Editing an antibody Fv against a Wohlfahrtiimonas DUF2750 domain-containing protein

The starting design is an antibody Fv that the model cannot place with confidence on its target, a DUF2750 domain-containing protein from Wohlfahrtiimonas. All structures and outcomes here are computed, and only experiments could confirm them.

Starting design: VH: QVKLVQSGAEVKKPGASVKVSCKASGYISDWDNMAWVRQAPGQGLEWIGEISLYNGNTNYAQKFQGRATMTADTSTSTVYMELSSLRSEDTAVYYCARDWGAGRPMDVWGQGTTVTVSS VL: DIQMTQSPSSLSASVGDRVTITCQASQDVRTYLNWYQQKPGKAPKLLIYYASFLQSGVPSRFSGSGSGTDYTFTISSLQPEDIATYYCQQGRGSRLTFGGGTKVEIK

Target: MDQLQILQPFSDWVSDVLVDIPDETVAYVFNIYEENDAYLVDITGTSTFDASCEDWTDDINWDSGNEMFIIPKENFEGDWEEIHDAIAEALEALMDAEGELADALCDSDAVAVGFIDGELEIIWQEE

Predicted complex (target, then binder):
Amino acid sequence: MDQLQILQPFSDWVSDVLVDIPDETVAYVFNIYEENDAYLVDITGTSTFDASCEDWTDDINWDSGNEMFIIPKENFEGDWEEIHDAIAEALEALMDAEGELADALCDSDAVAVGFIDGELEIIWQEE
Amino acid sequence: QVKLVQSGAEVKKPGASVKVSCKASGYISDWDNMAWVRQAPGQGLEWIGEISLYNGNTNYAQKFQGRATMTADTSTSTVYMELSSLRSEDTAVYYCARDWGAGRPMDVWGQGTTVTVSS
Amino acid sequence: DIQMTQSPSSLSASVGDRVTITCQASQDVRTYLNWYQQKPGKAPKLLIYYASFLQSGVPSRFSGSGSGTDYTFTISSLQPEDIATYYCQQGRGSRLTFGGGTKVEIK
């Protein structure tokens, strides 16, 4: 399964879970978890954003819940770096599209992606 | 490899209860769900419900609310489904299956447990 | 609950024929549509998930397509070992539901 194959199921998943967002939410983090047999993704929304640090990622006021996006390792060629890049590229393609989902994400201060215990990549930021 | 092994066949009288077990061998993620699906003779597949291995939350088909109870014992990697107030129309093969993630595909299935309800 | 209407309920075809099975959902199920094969006396086997993704180890003659409410499962060239009943299942609703099944036989 490569980035192009992931895009549609990933977009459908984001559309289903990115709901009931508090007005105070200003940024989003797509969190990647590594389990023995799979990679998992959820989303958190934060009430603050500060590009100079990662402390804002702790100011969670919304989350996507326990319905996670799952990529079984047996169905994906690559390691954690390729998964990170695949999710980042899918998210960028999603945000470049036309529609309510792209509008909602682009109406934030920032959108970031990263492994829960790794470095965060800000893939979109308000000018 | 994940493998699901179920308890043996059961013969019950109307009004009794049956408890079927499903033991996982191999790795099961905390994020997985264990679903139960039944199939009456000559009939299609019917979803009974599922239990989350993350938090133990259950979700039952409307038809089985109040009659089906699912529990999990994480120390033994075993899930149980109990069906009460049995009737002859509950005669079926009962399967456990792992489902996961968005879309909830059932990628691993137990071998099935035949439950026969007769007077 | 989301109802799944599967067609046809049975079919008979020759080896090498293209076989098409359809499922219609009572409401939009996105790409949350899965297909299963069940041979007599056996548990079902997952073939297709996310509407079009082939499960590991499944032959490439099997495919799925569709979105929204209308989904199609295809066997490009029917083989003798494909005698089975096929089921769709939606995974978008809080409660999962299966289609009624399609029994496939060889003429």
């Amino acid at each position: 399964m490569d980035q192009l194959q992931i895009l549609q199921p990933f977009s459908d998943w984001v559309s289903d879970v990115l709901v009931d967002i508090p007005d105070e939410t200003v940024a989003y983090v797509f969190n990647i978890y590594e389990e023995n047999d799979a990679y998992l993704v959820d989303i958190t929304g934060t009430s603050t954003f500060d590009a100079s640090c990662e402390d804002w990622t702790d100011d969670i006021n919304w989350d996507s819940g326990n319905e996670m996006f799952i990529i079984p390792k047996e169905n994906f060629e690559g390691d954690w770096e390729e998964i990170h890049d695949a999710i980042a590229e899918a998210l960028e393609a999603l945000m470049d599209a036309e529609g309510e989902l792209a509008d909602a994400l682009c109406d934030s201060d920032a959108v970031a992606v990263g492994f829960i215990d790794g470095e965060l990549e800000i893939i979109w930021q308000e000018e | 490899q994940v493998k699901l092994v179920q308890s043996g066949a059961e013969v019950k009288k109307p009004g009794a209860s049956v408890k079927v077990s499903c033991k996982a061998s191999g790795y099961i993620s905390d994020w997985d769900n264990m679903a139960w699906v039944r199939q009456a003779p000559g009939q299609g597949l019917e979803w009974i419900g599922e239990i989350s291995l993350y938090n133990g939350n259950t979700n039952y088909a409307q038809k089985f609310q109040g009659r089906a109870t699912m529990t999990a014992d994480t120390s033994t990697s075993t899930v149980y489904m109990e069906l009460s107030s049995l009737r002859s129309e509950d005669t079926a093969v009962y399967y456990c299956a792992r489902d996961w993630g968005a879309g909830r595909p059932m990628d691993v299935w137990g071998q099935g447990t035949t439950v026969t309800v007769s007077s | 609950d989301i109802q799944m209407t599967q067609s046809p309920s049975s079919l008979s075809a020759s080896v090498g024929d293209r076989v098409t099975i359809t499922c219609q959902a009572s409401q939009d199920v996105r790409t949350y549509l899965n297909w299963y094969q069940q041979k007599p006396g056996k548990a079902p086997k997952l073939l297709i998930y996310y509407a079009s993704f082939l499960q590991s180890g499944v032959p490439s003659r099997f495919s799925g397509s569709g979105s929204g409410t209308d989904y199609t499962f295809t066997i490009s060239s029917l083989q003798p070992e494909d005698i089975a009943t096929y089921y769709c299942q939606q995974g978008r609703g809080s409660r999962l539901t299966f289609g009624g099944g399609t029994k496939v036989e060889i003429k």

Binder residues carry H: (heavy) or L: (light) and are numbered sequentially along each chain; unprefixed residues are the target's.

1. What do H:p.Tyr27Asp in CDR-H1, L:p.Tyr49Arg in the framework and L:p.Arg92Lys in CDR-L3 do to a design with no assignable contacts? Result: Predicted binding is reduced, so the start remains the running best. The mutant has no reliable placement either, leaving the drop unexplained.

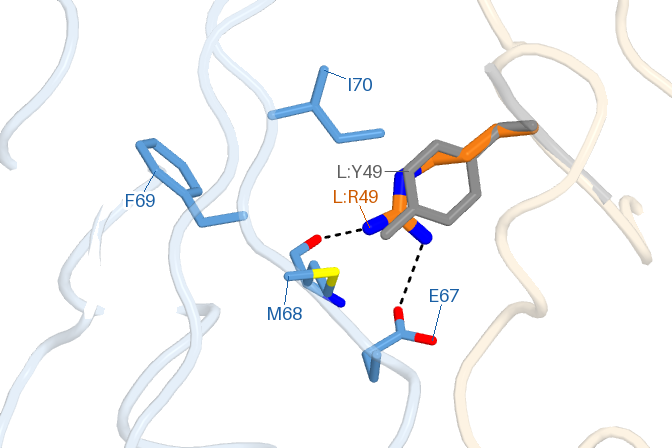
L:p.Tyr49Arg is overlaid in the mutant's pose near Glu67 to Ile70, with the old side chain gray, the new one orange and target residues blue. Dashes in these pictures mark polar contacts in a single prediction; only those that persist from model to model count as bonds in the text.

2. What about L:p.Tyr32Phe in CDR-L1 with L:p.Phe53Ser and L:p.Ser56Gln in CDR-L2, whose contacts are likewise unknown? Result: This is a poorer predicted binder, and the edits are dropped. Its position remains too uncertain to suggest why.

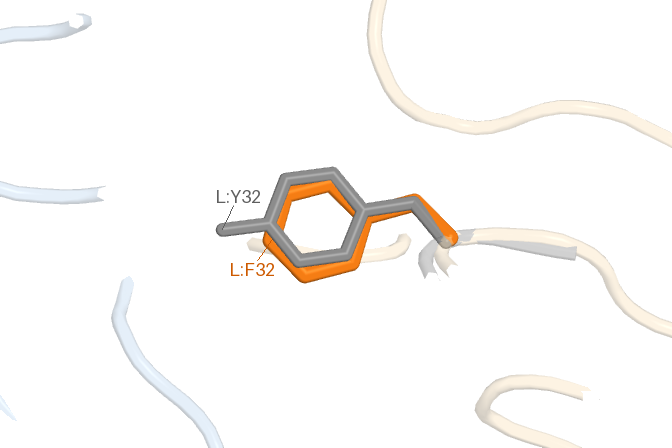
L:p.Tyr32Phe is overlaid in the mutant's pose, with no target residue near enough to draw.

3. Still without known contacts, what follows from H:p.Trp31Tyr and H:p.Asn33Phe in CDR-H1? Result: Predicted affinity is higher, and this becomes the running best. A defined pose emerges, with H:Tyr31 against Leu40 and Met68 and H:Phe33 just grazing Asn66. Tyrosine may fit that hydrophobic patch better than bulky tryptophan, though neither edit is tested alone.

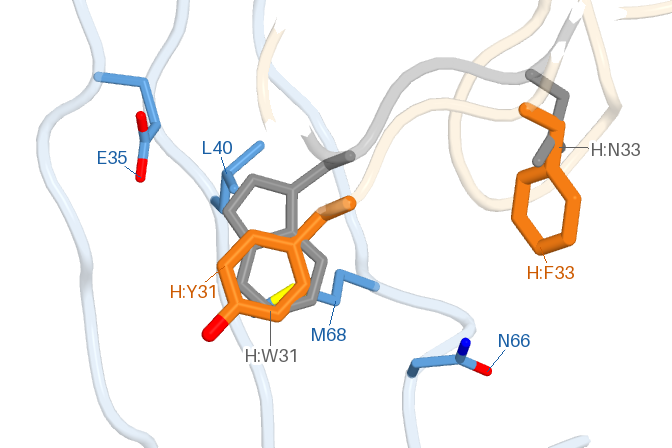
H:p.Trp31Tyr and H:p.Asn33Phe appear with Glu35, Leu40, Asn66 and Met68.

4. H:Tyr31 covers Leu40 and Met68, L:Arg30 in CDR-L1 forms salt bridges with Asp12 and Asp16, and L:Ser56 touches Glu74 while its backbone hydrogen-bonds to Asn75. How do H:p.Tyr31Leu, L:p.Arg30Gln and L:p.Ser56Lys fare? Result: The modelled interaction gets much weaker, and the running best stands. No dependable pose survives, plausibly because glutamine lacks the charge to pair with the acidic helix and leucine lacks tyrosine's broad ring.

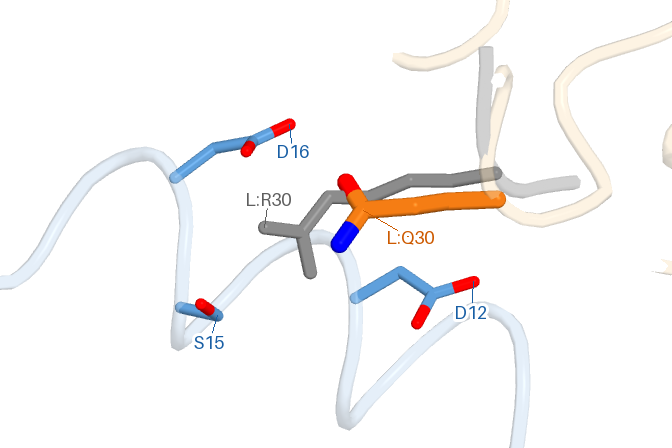
L:p.Arg30Gln is shown beside Asp12, Ser15 and Asp16.

5. H:Ser52 in CDR-H2 hydrogen-bonds to Asn66, L:Arg30 pairs with Asp12 and Asp16, and L:Phe53 rests on Gln5 and Pro9. What would you expect from H:p.Ser52Tyr, L:p.Arg30Lys and L:p.Phe53Trp? Result: Predicted binding is improved, and all three are carried forward. H:Tyr52 lies against Asn66, which H:Tyr54 releases. L:Lys30 touches both aspartates, keeps the Asp16 salt bridge and hydrogen-bonds to Ser15. L:Trp53 spreads over Met1, Gln5, Ile6 and Pro9 and bonds to the Gln5 backbone. Its larger ring may help, but the credit cannot be divided.

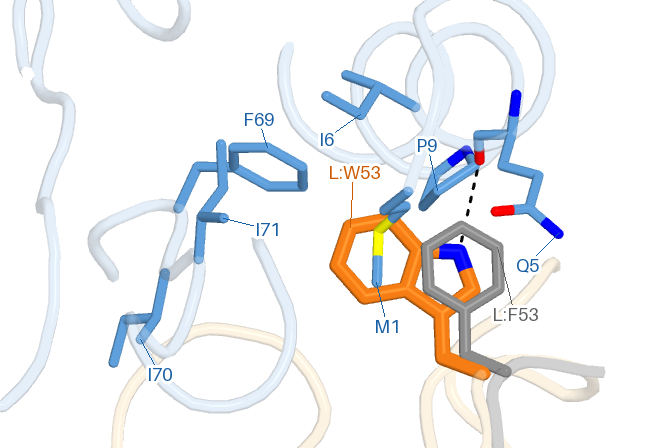
L:p.Phe53Trp is shown among Met1, Gln5, Ile6, Pro9 and Phe69 to Ile71.

6. H:Tyr31 meets Leu40 and Met68, H:Trp100 in CDR-H3 meets Ala38 and Ile70, and L:Gln55 in CDR-L2 brushes Asn75. Where do H:p.Tyr31Met, H:p.Trp100Thr and L:p.Gln55Tyr lead? Result: The mutant is far less likely to bind, by the model, and is set aside. Its placement becomes uncertain. Removing both aromatic side chains probably leaves too little cover for the target's hydrophobic strands.

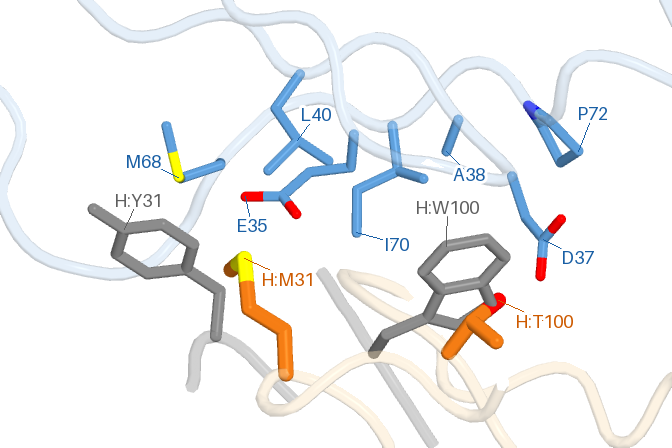
H:p.Tyr31Met and H:p.Trp100Thr appear near Ala38, Leu40, Met68 and Ile70.

7. H:Ala102 in CDR-H3 touches Trp13 and bonds backbone to backbone with Met68. L:Tyr32 hydrogen-bonds to Asp16 and the backbone of Asp12 and Trp13, while L:Arg92 forms a salt bridge with Asp16. What happens with H:p.Ala102Pro, L:p.Tyr32Leu and L:p.Arg92Tyr? Result: Predicted affinity is much lower, and nothing is kept. The model finds no convincing pose. Each edit could contribute, since proline has no backbone NH, leucine no hydroxyl and tyrosine no positive charge.

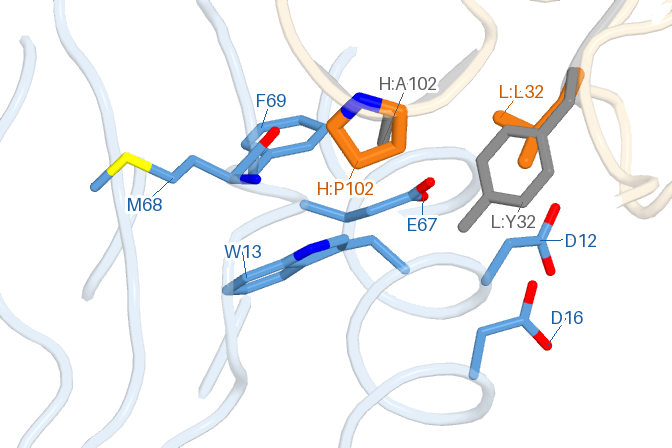
H:p.Ala102Pro and L:p.Tyr32Leu are laid onto the earlier pose beside Asp12, Trp13, Asp16 and Met68.

8. H:Asp32 in CDR-H1 has no lasting contact, H:Tyr52 leans on Asn66, and H:Trp100 on Ala38 and Ile70. How do H:p.Asp32Phe, H:p.Tyr52Ala and H:p.Trp100Leu compare? Result: Predicted binding is essentially unchanged, so the running best stays. H:Phe32 and H:Ala52 make no consistent contact, H:Leu100 retains Ile70, and H:Ala102 leaves Trp13. The rings of H:Tyr52 and H:Trp100 seem dispensable, unless opposing effects cancel.

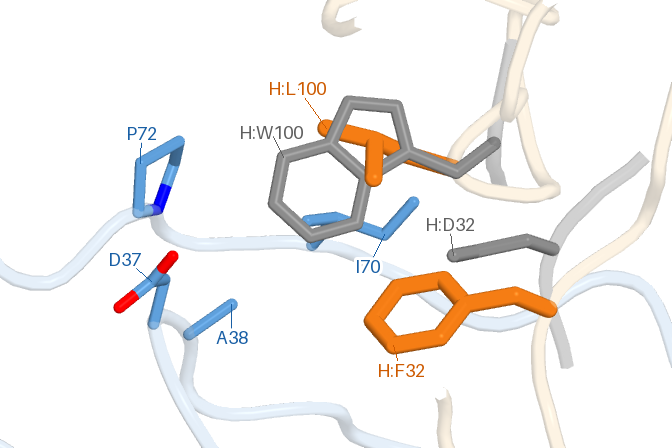
H:p.Trp100Leu and H:p.Asp32Phe are drawn with Asp37, Ala38, Ile70 and Pro72.

9. With H:Tyr52 on Asn66, L:Tyr32 bonded to Asp12, Trp13 and Asp16, and L:Ser56 at Glu74 and Asn75, what do H:p.Tyr52Trp, L:p.Tyr32Asn and L:p.Ser56Ala bring? Result: This much poorer predicted binder is discarded. It cannot be placed reliably. Asparagine may be too short to reach the helix as tyrosine does, although the other edits could also matter.

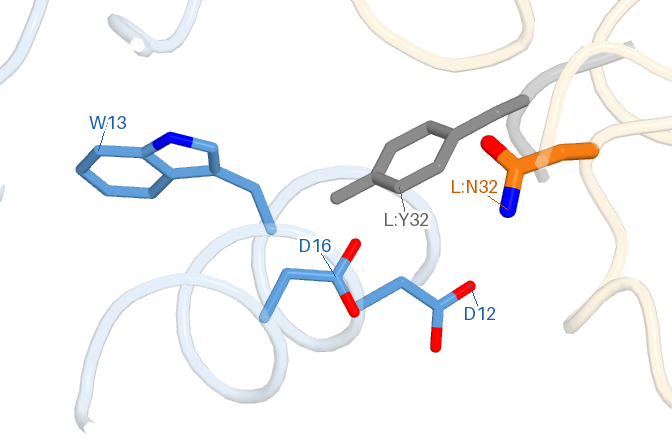
L:p.Tyr32Asn is shown with Asp12, Trp13 and Asp16.

10. H:Tyr27 hydrogen-bonds to Glu35 and touches Asn36. In CDR-L1, L:Lys30 engages Asp12, Ser15 and Asp16, and L:Thr31 sits on Pro9 while bonding to Asp12. What comes of H:p.Tyr27Arg, L:p.Lys30Arg and L:p.Thr31Tyr? Result: Predicted binding is sharply reduced, and the running best holds. No clear pose remains. Since L:Arg30 is compatible with an earlier pose, the likelier causes are crowding by L:Tyr31 or the loss of H:Tyr27.

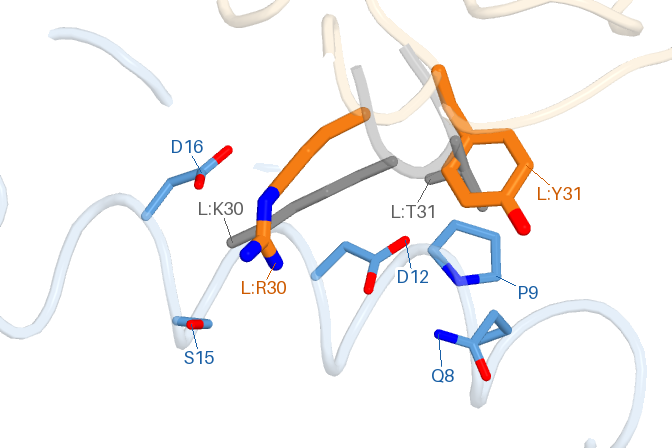
L:p.Lys30Arg and L:p.Thr31Tyr appear alongside Gln8, Pro9, Asp12, Ser15 and Asp16.

11. H:Ala102 contacts Trp13 and the Met68 backbone, whereas H:Asp32 and the CDR-H3 residue H:Pro105 have no regular target partner. What is the effect of H:p.Asp32Phe, H:p.Ala102Lys and H:p.Pro105Ile? Result: The modelled interaction gets stronger, making this the running best. H:Phe32 settles on Ala38, Ile70 and Pro72. H:Lys102 lacks the Met68 bond but lies along Trp13 and Glu67 and forms a salt bridge with Asp16; H:Ile105 finds no partner. H:Ser29 gains packing with Glu35 and L:Tyr32 with Asp12, while H:Trp100 leaves Ala38, and L:Trp53 and L:Ser56 lose their hydrogen bonds. A more positive binder plausibly suits this acidic surface.

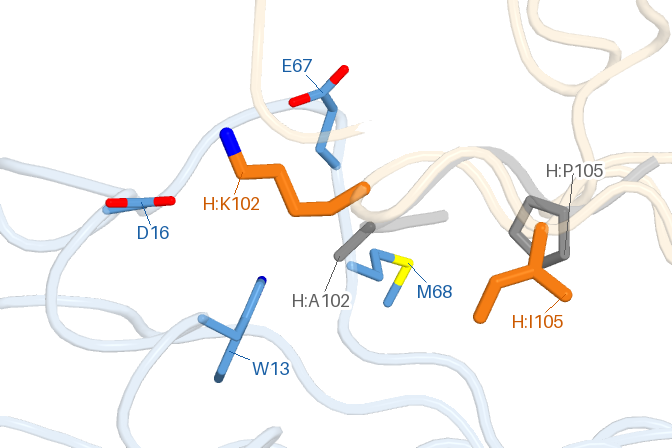
H:p.Ala102Lys and H:p.Pro105Ile are shown with Trp13, Asp16, Glu67 and Met68.

12. H:Trp100 now touches Ile70, Pro72 and Asn75, H:Asp107 in CDR-H3 lies near the like-charged Glu74, and L:Trp53 covers Met1, Gln5, Ile6 and Pro9. How does the model respond to H:p.Trp100Tyr, H:p.Asp107Asn and L:p.Trp53Leu? Result: Predicted affinity is lower, and the edits are left behind. The binder sits differently, with H:Tyr100 on Gly65 and Asn66, H:Asn107 skimming Asn66, and L:Leu53 on Asn61 and Trp62. Any relief of repulsion apparently fails to offset losing the earlier packing.

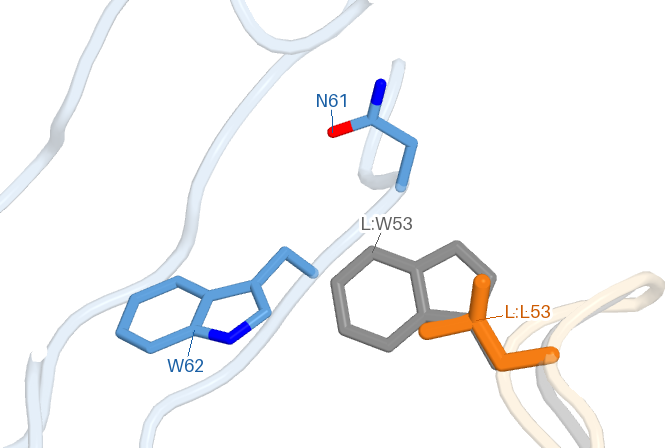
L:p.Trp53Leu is overlaid in the mutant's pose beside Asn61 and Trp62.

13. H:Asp99 in CDR-H3 and L:Leu96 in CDR-L3 lack persistent target contacts, while H:Trp100 spans Ile70, Pro72 and Asn75. What do you predict for H:p.Asp99Ala, H:p.Trp100Leu and L:p.Leu96Val? Result: By the model, the mutant is far more likely to bind, and it becomes the running best. Of the new residues, only H:Leu100 steadily touches the target, at Ile70. H:Lys102 trades its Asp16 contacts for the Met68 backbone bond, L:Tyr49 and L:Ser56 gain contacts with Asn75, and L:Tyr32 stops packing against Asp12. Removing an acid and trimming bulk may help CDR-H3 settle, but the contacts do not fully explain so large a gain.

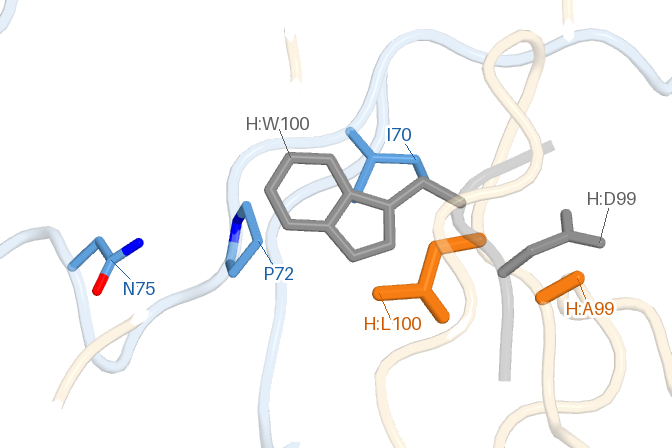
H:p.Trp100Leu and H:p.Asp99Ala appear with Ile70, Pro72 and Asn75.

14. L:Lys30 engages Asp12, Ser15 and Asp16, L:Tyr49 meets Pro72 and hydrogen-bonds to Asn75, and L:Ser56 contacts Glu74 and Asn75. What follows from L:p.Lys30Thr, L:p.Tyr49His and L:p.Ser56Thr? Result: Predicted binding is greatly reduced, so none is adopted. L:Thr30 keeps only Asp12, L:His49 only Pro72, and L:Thr56 touches Glu74 and bonds to its backbone. L:Thr31 and L:Tyr32 lose part of their hold on the helix, although H:Phe33 gains Asn66. Losing the Asp16 salt bridge and the Asn75 bonds is the likely cost.

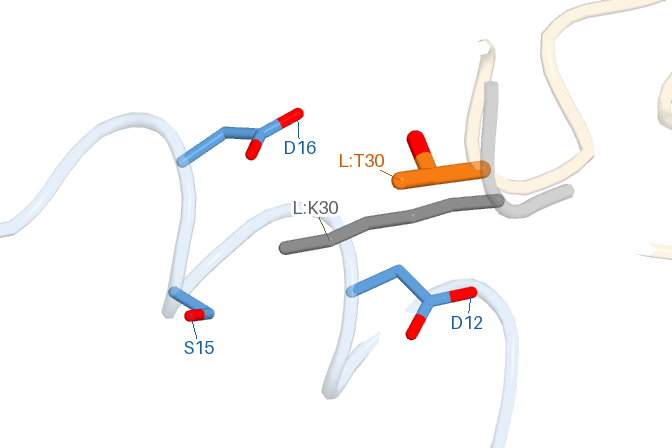
L:p.Lys30Thr is drawn beside Asp12, Ser15 and Asp16.

The overall best is mutant 13, which accumulates the edits of mutants 3, 5, 11 and 13. It is a far better predicted binder than the start, with a confidently modelled interface.

Final design: VH: QVKLVQSGAEVKKPGASVKVSCKASGYISDYFFMAWVRQAPGQGLEWIGEIYLYNGNTNYAQKFQGRATMTADTSTSTVYMELSSLRSEDTAVYYCARALGKGRIMDVWGQGTTVTVSS VL: DIQMTQSPSSLSASVGDRVTITCQASQDVKTYLNWYQQKPGKAPKLLIYYASWLQSGVPSRFSGSGSGTDYTFTISSLQPEDIATYYCQQGRGSRVTFGGGTKVEIK

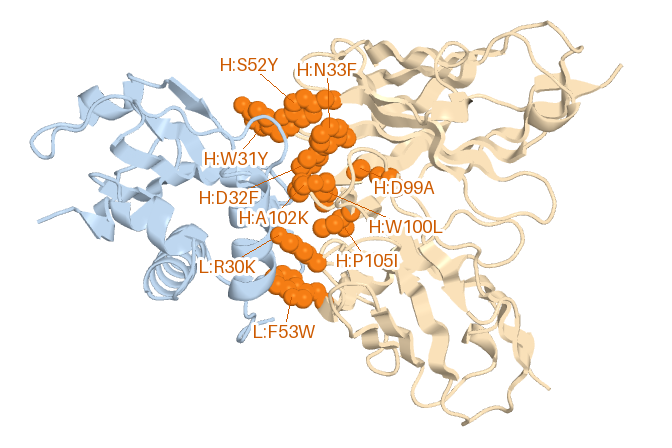
The whole final complex shows the target in pale blue, the binder in pale orange and side chains that differ from the start as orange spheres.

What, then, does this target want? The predictions favor positive side chains facing its acids: L:Lys30 and L:Arg92 at Asp16, H:Arg98 at Asp37 and H:Arg104 at Glu67. They favor hydroxyl groups with suitable reach: L:Thr31 and L:Tyr32 at the helix, H:Tyr27 and H:Ser29 at Glu35, and L:Tyr49 at Asn75. Aromatic rings cover the hydrophobic patches, with H:Tyr31 on Tyr33 and Met68, H:Phe32 now on Leu40, and L:Tyr50 and L:Trp53 around Pro9. H:Leu100 suffices at Ile70, and H:Lys102 supplies a backbone bond to Met68. Because the edits come in groups, the cautions are inferences: avoid neutralizing L:Lys30, shortening L:Tyr32 or L:Tyr49, enlarging L:Thr31, removing the ring of H:Tyr31, or putting proline in place of H:Lys102.